# Nanobody design against a DUF424 family protein

Target, a DUF424 family protein from Thermoplasmata: MSGTFYFKEHKHPKETLFAICDSEILGETFRDGDIRITVEESFYGGDLIEEVDLRSVIGSFTIINIVGNRAVDLAIEEGIIDPECVIVIGGVKHAQAVTL

Starting nanobody, numbered sequentially along the chain: QVKLEESGGGSVQAGGSLRLSCAASGHTSNIEEMGWFRQVPGKEREGVARIRVRSGRTWYADSVRDRFTISQDNAKNTVYLQMNSLKLEDTAIYYCTLDKSDDYRGPIIEKVWGQGTQVTVSS

Predicted complex (target, then binder):
């Protein structure tokens, strides 16, 4: 489980959004005081994939939305997420990016 | 930014009524829920009532059910708490709250707090 991710593609007429989270946090809520993030199954609950598969698909999106320390770190390694744009809520990293 | 302005607090005898108001101003397009918390000094804040802005669905703490009613006026970005049959135990600072989402950050919800308004119930 720790080496896997959930990956869900949301296709729209003008954009493709990838929703990605660490597999172990699906359905969980993380909170710092008055701020919270919930890893909604309806948004993130897609295919369960390995790291190598994630690296192969991560470059083919218009919008990417990522929750999880492992997934965000991987996206930083791939150069699609700026480390300065990462937020942390309840010990969990979240980031979003847009590409063309 | 969103700001909350509370009004309607004060002193009332047990059995009486008060109506609290809370107006949201600023960036109000992403409000998911508004509500009221209360706090007796030295104790934790407790939820009193909430309303989901889009659906109008409400929630009440058991201690106030059937005595308090939350309502909204979306044209004014305002929620109300009608407090009837007030008891000594209802004495507290009442805080308006709202939960807002962020257009840019997806699943993140932030709770915003008002400054609080004192309600004092006396015998």

Every structure and every change in binding described here is a computed prediction, and none has been measured.

1. The first swap is p.Pro107Tyr in the binder's CDR3 loop, where the proline rests against target Ile37, Tyr44 and His94. Predicted binding strength for the variant is lower than for the starting design, which remains the baseline. No reliable placement on the target emerges, so the tyrosine's contacts are unknown. Its large, rigid ring may be too much for the space.

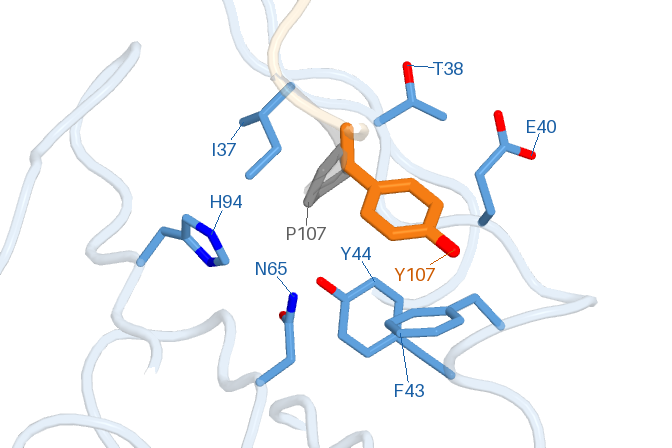
The p.Pro107Tyr swap, with the old side chain in gray, the new one in orange and target residues including Ile37, Tyr44 and His94 in blue. These views use one predicted model apiece and draw its polar contacts as dashes; the text goes by what most predictions agree on, which may be fewer bonds.

2. The swap p.Glu110Asp shortens a CDR3 side chain that lies against target Ile35. Versus the baseline, the variant is predicted to be the weaker binder, and it is dropped. Its bound arrangement is uncertain. Since the charge is unchanged, the missing methylene group may matter, either for reaching the target or for keeping the backbone extended.

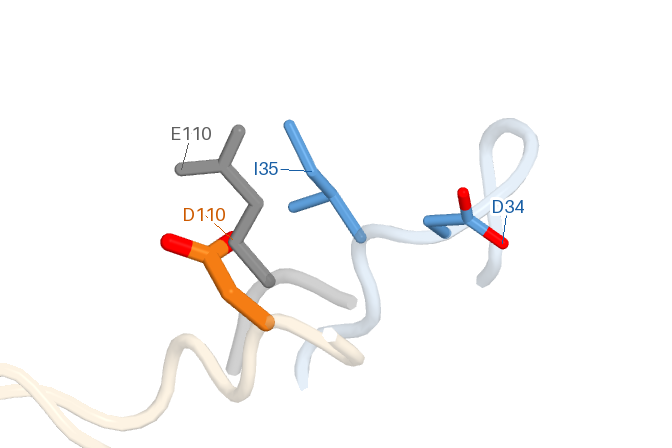
The p.Glu110Asp swap beside target Asp34 and Ile35.

3. In p.Ile109Leu, the outgoing CDR3 isoleucine shares a backbone hydrogen bond with target Arg36 and also leans against that residue. In the prediction, the mutant looks like a step backward, so Ile109 stays. The modelled complex is too uncertain to give contacts. Isoleucine branches at its beta carbon and favors a strand-like backbone, which leucine may support less well.

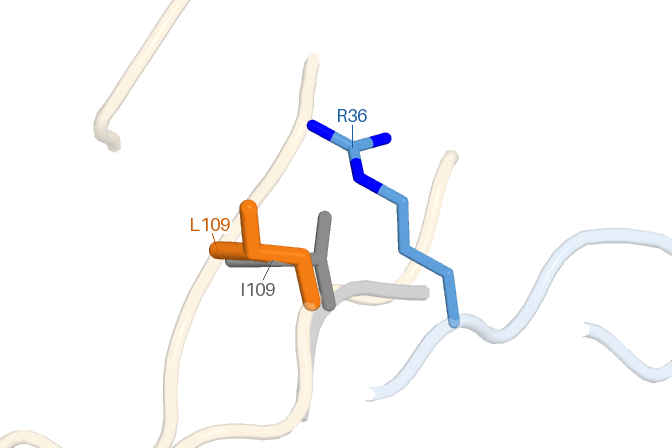
The p.Ile109Leu swap beside target Arg36.

4. Consider p.Gly106Pro, at a CDR3 glycine that only grazes target Asn65 and Gln96. Relative to the baseline, predicted affinity is raised, and the swap is carried forward. Pro106 nestles against target Ile37, Tyr44, Val67 and His94. Meanwhile binder Pro107 gives up its packing with target Ile37 and His94, and binder framework residue Trp113 its packing with target Asp34. The new ring probably helps by covering a largely nonpolar patch and stiffening a flexible part of the loop.

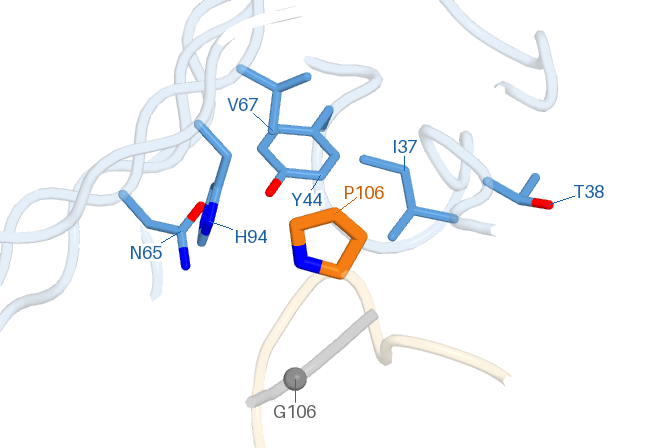
The p.Gly106Pro swap near target Ile37, Tyr44, Val67 and His94, with the old binder laid onto the new pose.

5. The swap p.Arg105Asp reverses a charge in CDR3. In the current baseline, the arginine contacts target Phe43 and hydrogen-bonds through its backbone to target Asn65. Bearing this substitution, the binder is expected to hold the target less strongly, and the baseline stands. Asp105 only skims those residues, while binder Pro106 trades target Ile37 for Phe43. In this pose, aspartate seems too short to replace the arginine's contacts.

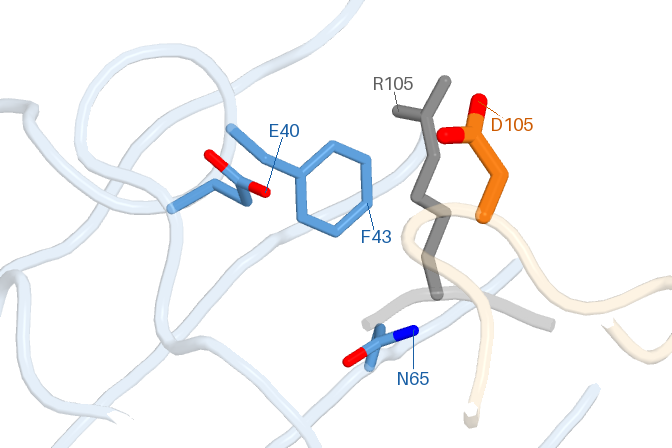
The p.Arg105Asp swap with target Glu40, Phe43 and Asn65.

6. With p.Asp99Tyr, an aromatic ring replaces the CDR3 aspartate that forms a salt bridge with target Arg36. Computed binding strength for the variant is far lower than for the baseline, so Asp99 is retained. The variant has no dependable bound structure. The likely cost is the lost charge pair, which a neutral hydroxyl cannot replace, though added bulk may also contribute.

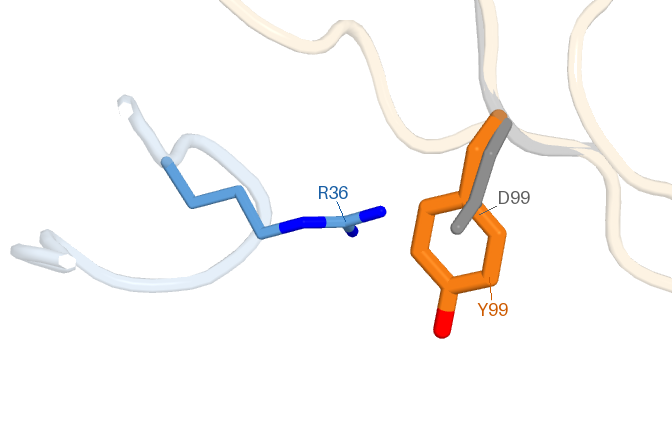
The p.Asp99Tyr variant laid onto the earlier design's pose, beside target Arg36.

7. Next comes p.Glu110Pro, at the CDR3 glutamate resting on target Ile35. Versus the baseline, the variant is predicted to be much the weaker binder and is discarded. Where it would sit is unclear. Its binder neighbors Ile109 and Lys111 normally pair with the backbone of target Arg36 and Asp34, respectively, and proline's constrained ring could distort that whole stretch.

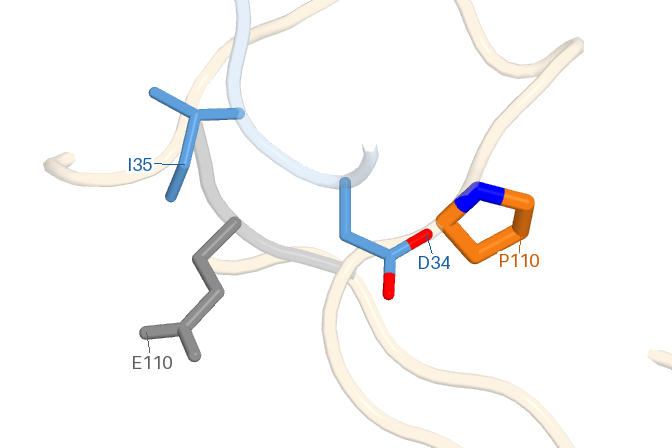
The p.Glu110Pro variant laid onto the earlier design's pose, beside target Asp34 and Ile35.

8. The swap p.Arg105Leu puts a nonpolar side chain in place of the CDR3 arginine that meets target Phe43 and Asn65. As modelled, the mutant looks like a setback, and it is not kept. Leu105 settles against target Gln96 instead, and contact with target Ile37 passes from binder Pro106 to Pro107. The new packing apparently does not repay the loss of the arginine's interactions.

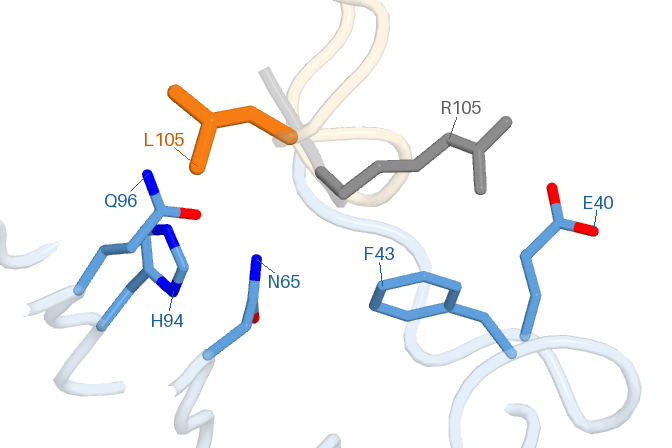
The p.Arg105Leu swap with target Phe43, Asn65, His94 and Gln96.

9. Consider p.Ile108Thr, at a CDR3 residue tucked against target Ile37 and Ile89. Relative to the baseline, computed affinity is lowered, so Ile108 stays. No trustworthy complex is available to show the threonine's contacts. Threonine keeps the beta branch but is smaller and carries a hydroxyl, which probably suits this hydrophobic surface poorly.

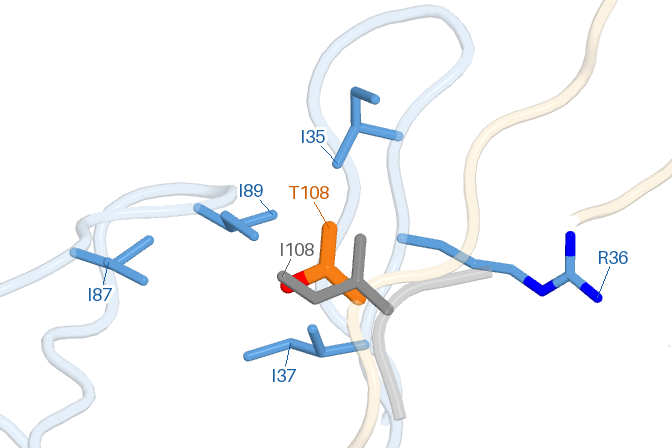
The p.Ile108Thr swap among target Ile35, Ile37, Ile87 and Ile89.

10. The swap p.Asp99Phe returns to the CDR3 aspartate paired with target Arg36. Bearing this substitution, the binder is predicted to bind far less strongly, and the baseline is unchanged. The variant cannot be placed with confidence. Phenylalanine and tyrosine fare alike here, which points to a need for the small, negatively charged side chain, although neither swap separates charge from size.

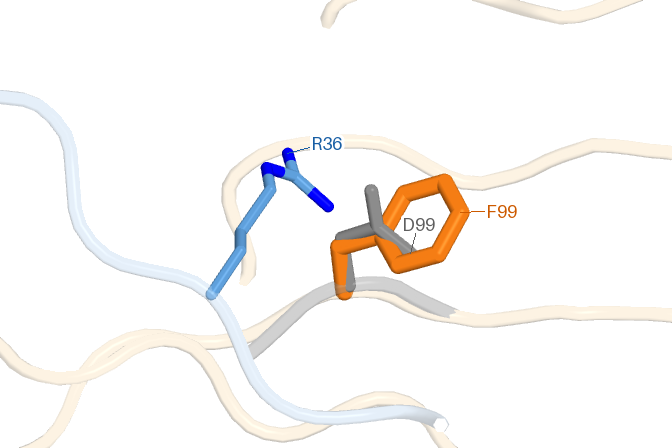
The p.Asp99Phe variant laid onto the earlier design's pose, beside target Arg36.

11. In p.Glu110Ile, a branched hydrocarbon replaces the CDR3 glutamate next to target Ile35. Modelled binding strength is lower than for the baseline, and Glu110 is kept. Ile110 makes only glancing contact with target Asp34 and Ile35. Binder Trp113 regains its packing with target Asp34, and binder Pro107 takes over target Ile37 from Pro106. Together with the aspartate and proline results, this suggests that glutamate's long, flexible side chain fits in a way that neither charge nor hydrophobicity alone reproduces.

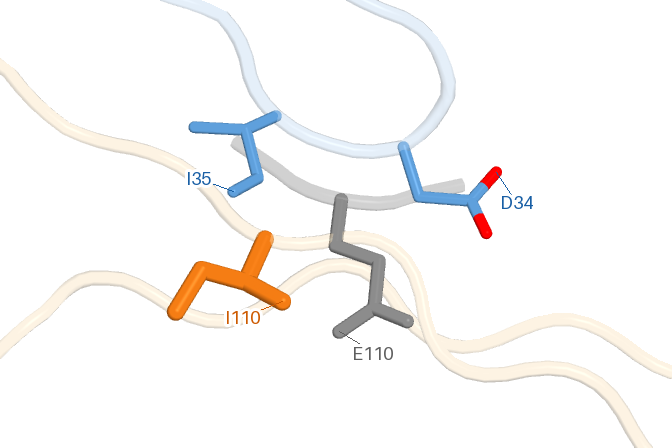
The p.Glu110Ile swap beside target Asp34 and Ile35.

12. The swap p.Pro107Gln changes a CDR3 proline that now only brushes target Arg36, Ile37 and Glu40. Versus the baseline, the variant is predicted to be the stronger binder, and it becomes the new baseline. The pose shifts, with Gln107 lying against target Ile37, Phe43 and Tyr44 and hydrogen-bonding to target Asn65. Binder Tyr104 gains a backbone hydrogen bond to target Gln96, and binder Arg105 moves against target Ile87 and His94, while binder Pro106 leaves target Ile37. Glutamine's reach and the reseating of the loop plausibly both contribute.

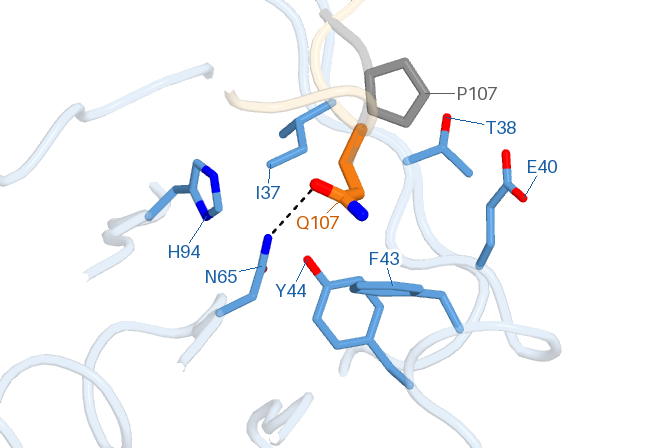
The p.Pro107Gln swap with target Ile37, Phe43, Tyr44 and Asn65.

13. With p.Ile109Phe, a ring replaces the CDR3 isoleucine that lies along target Arg36 and pairs with its backbone. The mutant looks like a loss in predicted binding and is set aside. Phe109 keeps both interactions. Binder Gln107 gains hydrogen bonds to target Thr38, Tyr44 and His94 but leaves Phe43, and binder Lys111 no longer sits near the like charge of target Arg36. These mostly favorable-looking changes do not explain the result.

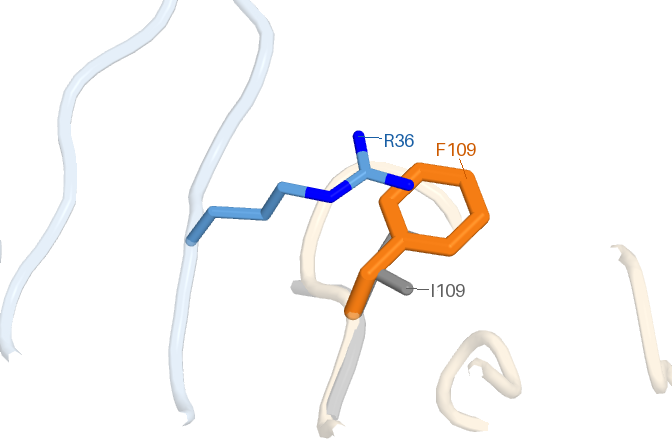
The p.Ile109Phe swap beside target Arg36.

14. Consider p.Ile108Leu, where the CDR3 isoleucine currently contacts target Ile89 and His94. Relative to the baseline, expected affinity is neither clearly raised nor lowered, so Ile108 remains. Leu108 sits against target Ile35, Ile87 and Ile89. Set beside the threonine result, this suggests that the patch needs a nonpolar side chain of about this size but tolerates different branching.

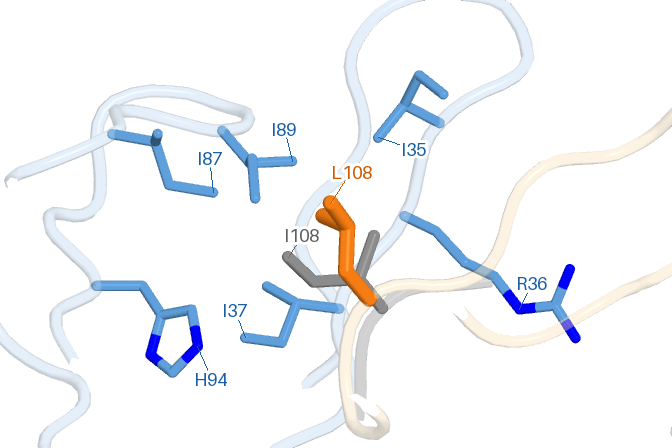
The p.Ile108Leu swap among target Ile35, Ile87, Ile89 and His94.

15. The swap p.Arg105Asp is now made in the baseline carrying Gln107. Here the CDR3 arginine hydrogen-bonds to the backbone of target Cys85 and rests on target Ile87 and His94. Bearing the substitution, the binder is predicted to bind more strongly, and the swap is carried forward. Asp105 hydrogen-bonds to target Asn65 and His94 and fits against His94 and Gln96, while binder Gln107 loses its contacts with target Tyr44 and Asn65. The same swap is unfavorable in step 5, so the shifted pose probably brings polar partners within reach of the short carboxylate.

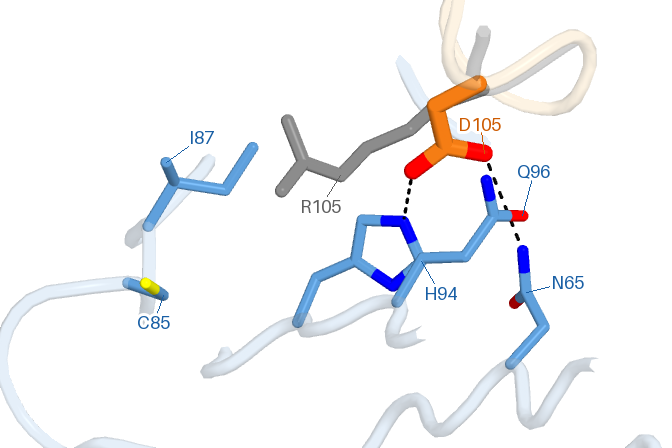
The p.Arg105Asp swap with target Asn65, Cys85, Ile87, His94 and Gln96.

16. In p.Tyr104Phe, the hydroxyl is removed from a CDR3 residue whose backbone hydrogen-bonds to target Gln96. Predicted binding strength is about level with the baseline, which keeps Tyr104. Phe104 makes the same backbone bond, so the hydroxyl appears to add little.

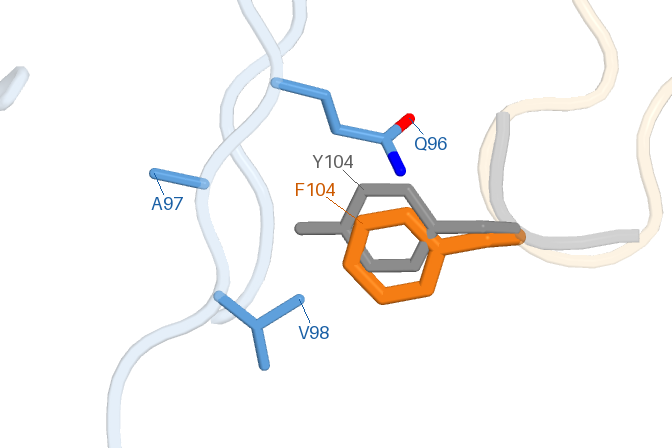
The p.Tyr104Phe swap beside target Gln96, Ala97 and Val98.

17. The swap p.Asp105Phe replaces the CDR3 aspartate that hydrogen-bonds to target Asn65 and His94 and touches Gln96. Versus the baseline, the variant is predicted to be about as good a binder, and Asp105 stays. Phe105 spreads over target Ile87, His94, Ala95 and Gln96. Binder Gln107 recovers its contacts with target Tyr44 and Asn65, and binder Ile108 picks up target Ile37. These gains seem to balance the aspartate's lost hydrogen bonds.

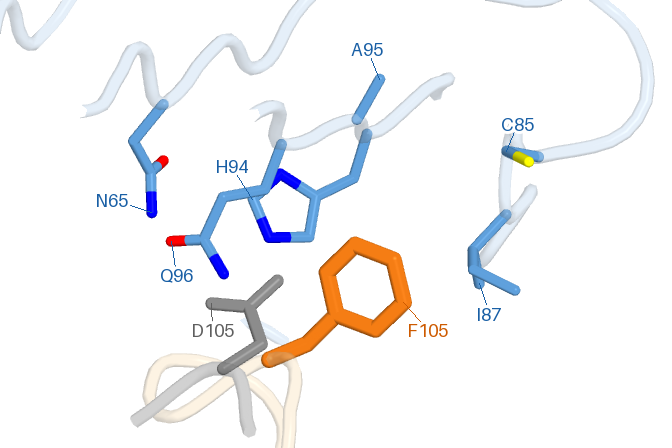
The p.Asp105Phe swap with target Asn65, Ile87, His94, Ala95 and Gln96.

18. With p.Tyr104Thr, the whole ring is removed from the CDR3 residue bonded through its backbone to target Gln96. In predicted binding, the mutant looks like a wash, and it is not adopted. Thr104 preserves the hydrogen bond, which supports the view that this position works mainly through its main chain.

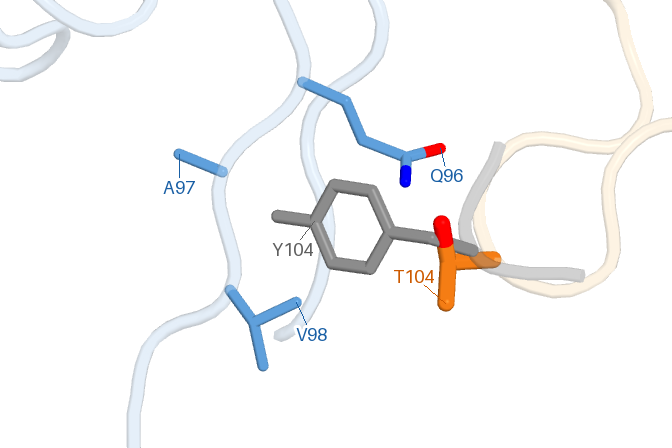
The p.Tyr104Thr swap beside target Gln96, Ala97 and Val98.

19. Consider p.Gln107Val, at the CDR3 glutamine now lying against target Ile37 and Phe43. Relative to the baseline, modelled affinity is essentially unchanged, so Gln107 is retained. Val107 touches the same residues and also target Tyr44. With binder Asp105 now bonding to target Asn65, the glutamine's amide may be dispensable, leaving a packing role that valine can fill.

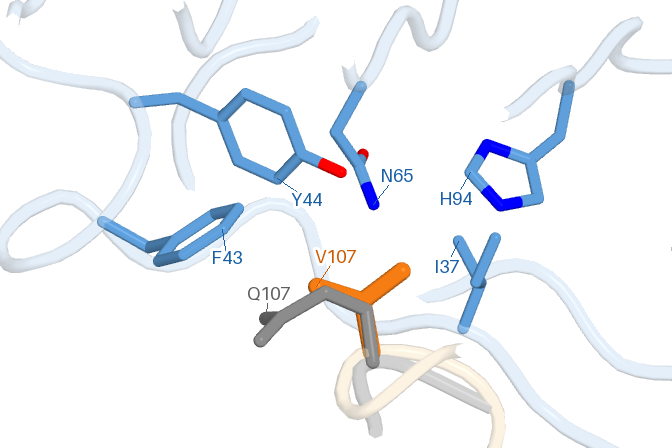
The p.Gln107Val swap with target Ile37, Phe43 and Tyr44.

The best design overall is the baseline from step 15, p.Arg105Asp + p.Gly106Pro + p.Pro107Gln: QVKLEESGGGSVQAGGSLRLSCAASGHTSNIEEMGWFRQVPGKEREGVARIRVRSGRTWYADSVRDRFTISQDNAKNTVYLQMNSLKLEDTAIYYCTLDKSDDYDPQIIEKVWGQGTQVTVSS

It is predicted to bind far better than the starting nanobody, with moderate confidence in the modelled interface.

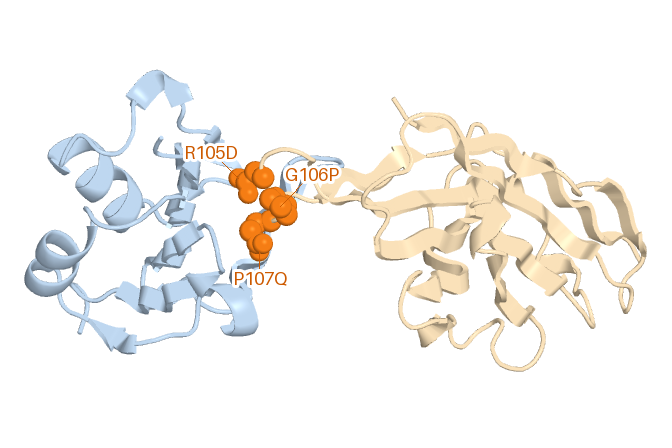
The whole final complex, with the target in pale blue, the binder in pale orange and the side chains of p.Arg105Asp + p.Gly106Pro + p.Pro107Gln as orange spheres.

The predictions favor a binder whose CDR3 runs alongside target Asp34 to Ile37. Binder Ile109 and Lys111 supply the backbone pairing, Glu110 rests on target Ile35, and binder framework residue Trp113 hydrogen-bonds to target Asp34. Aspartate is favored at binder position 99, opposite target Arg36. Binder position 108 calls for a hydrophobic side chain, isoleucine or leucine, facing the target's isoleucine-rich patch.

The predicted gains come from binder positions 105 to 107. Proline is favored over glycine at 106, perhaps for loop shape, since it is not among the main contacts of the final interface. With it in place, glutamine suits 107 beside target Ile37 and Phe43, and valine does about as well in the final design. Once Gln107 is present, position 105 can meet target His94 and Gln96 with either a hydrogen-bonding aspartate or a broad phenylalanine ring, so a swap here is worth retesting whenever the pose moves. Binder position 104 accepts tyrosine, phenylalanine or threonine.

The predictions argue most strongly against aromatic residues at binder position 99 and proline at 110. They also disfavor aspartate or isoleucine at 110, leucine or phenylalanine at 109, threonine at 108 and, at least in the starting loop, tyrosine at 107.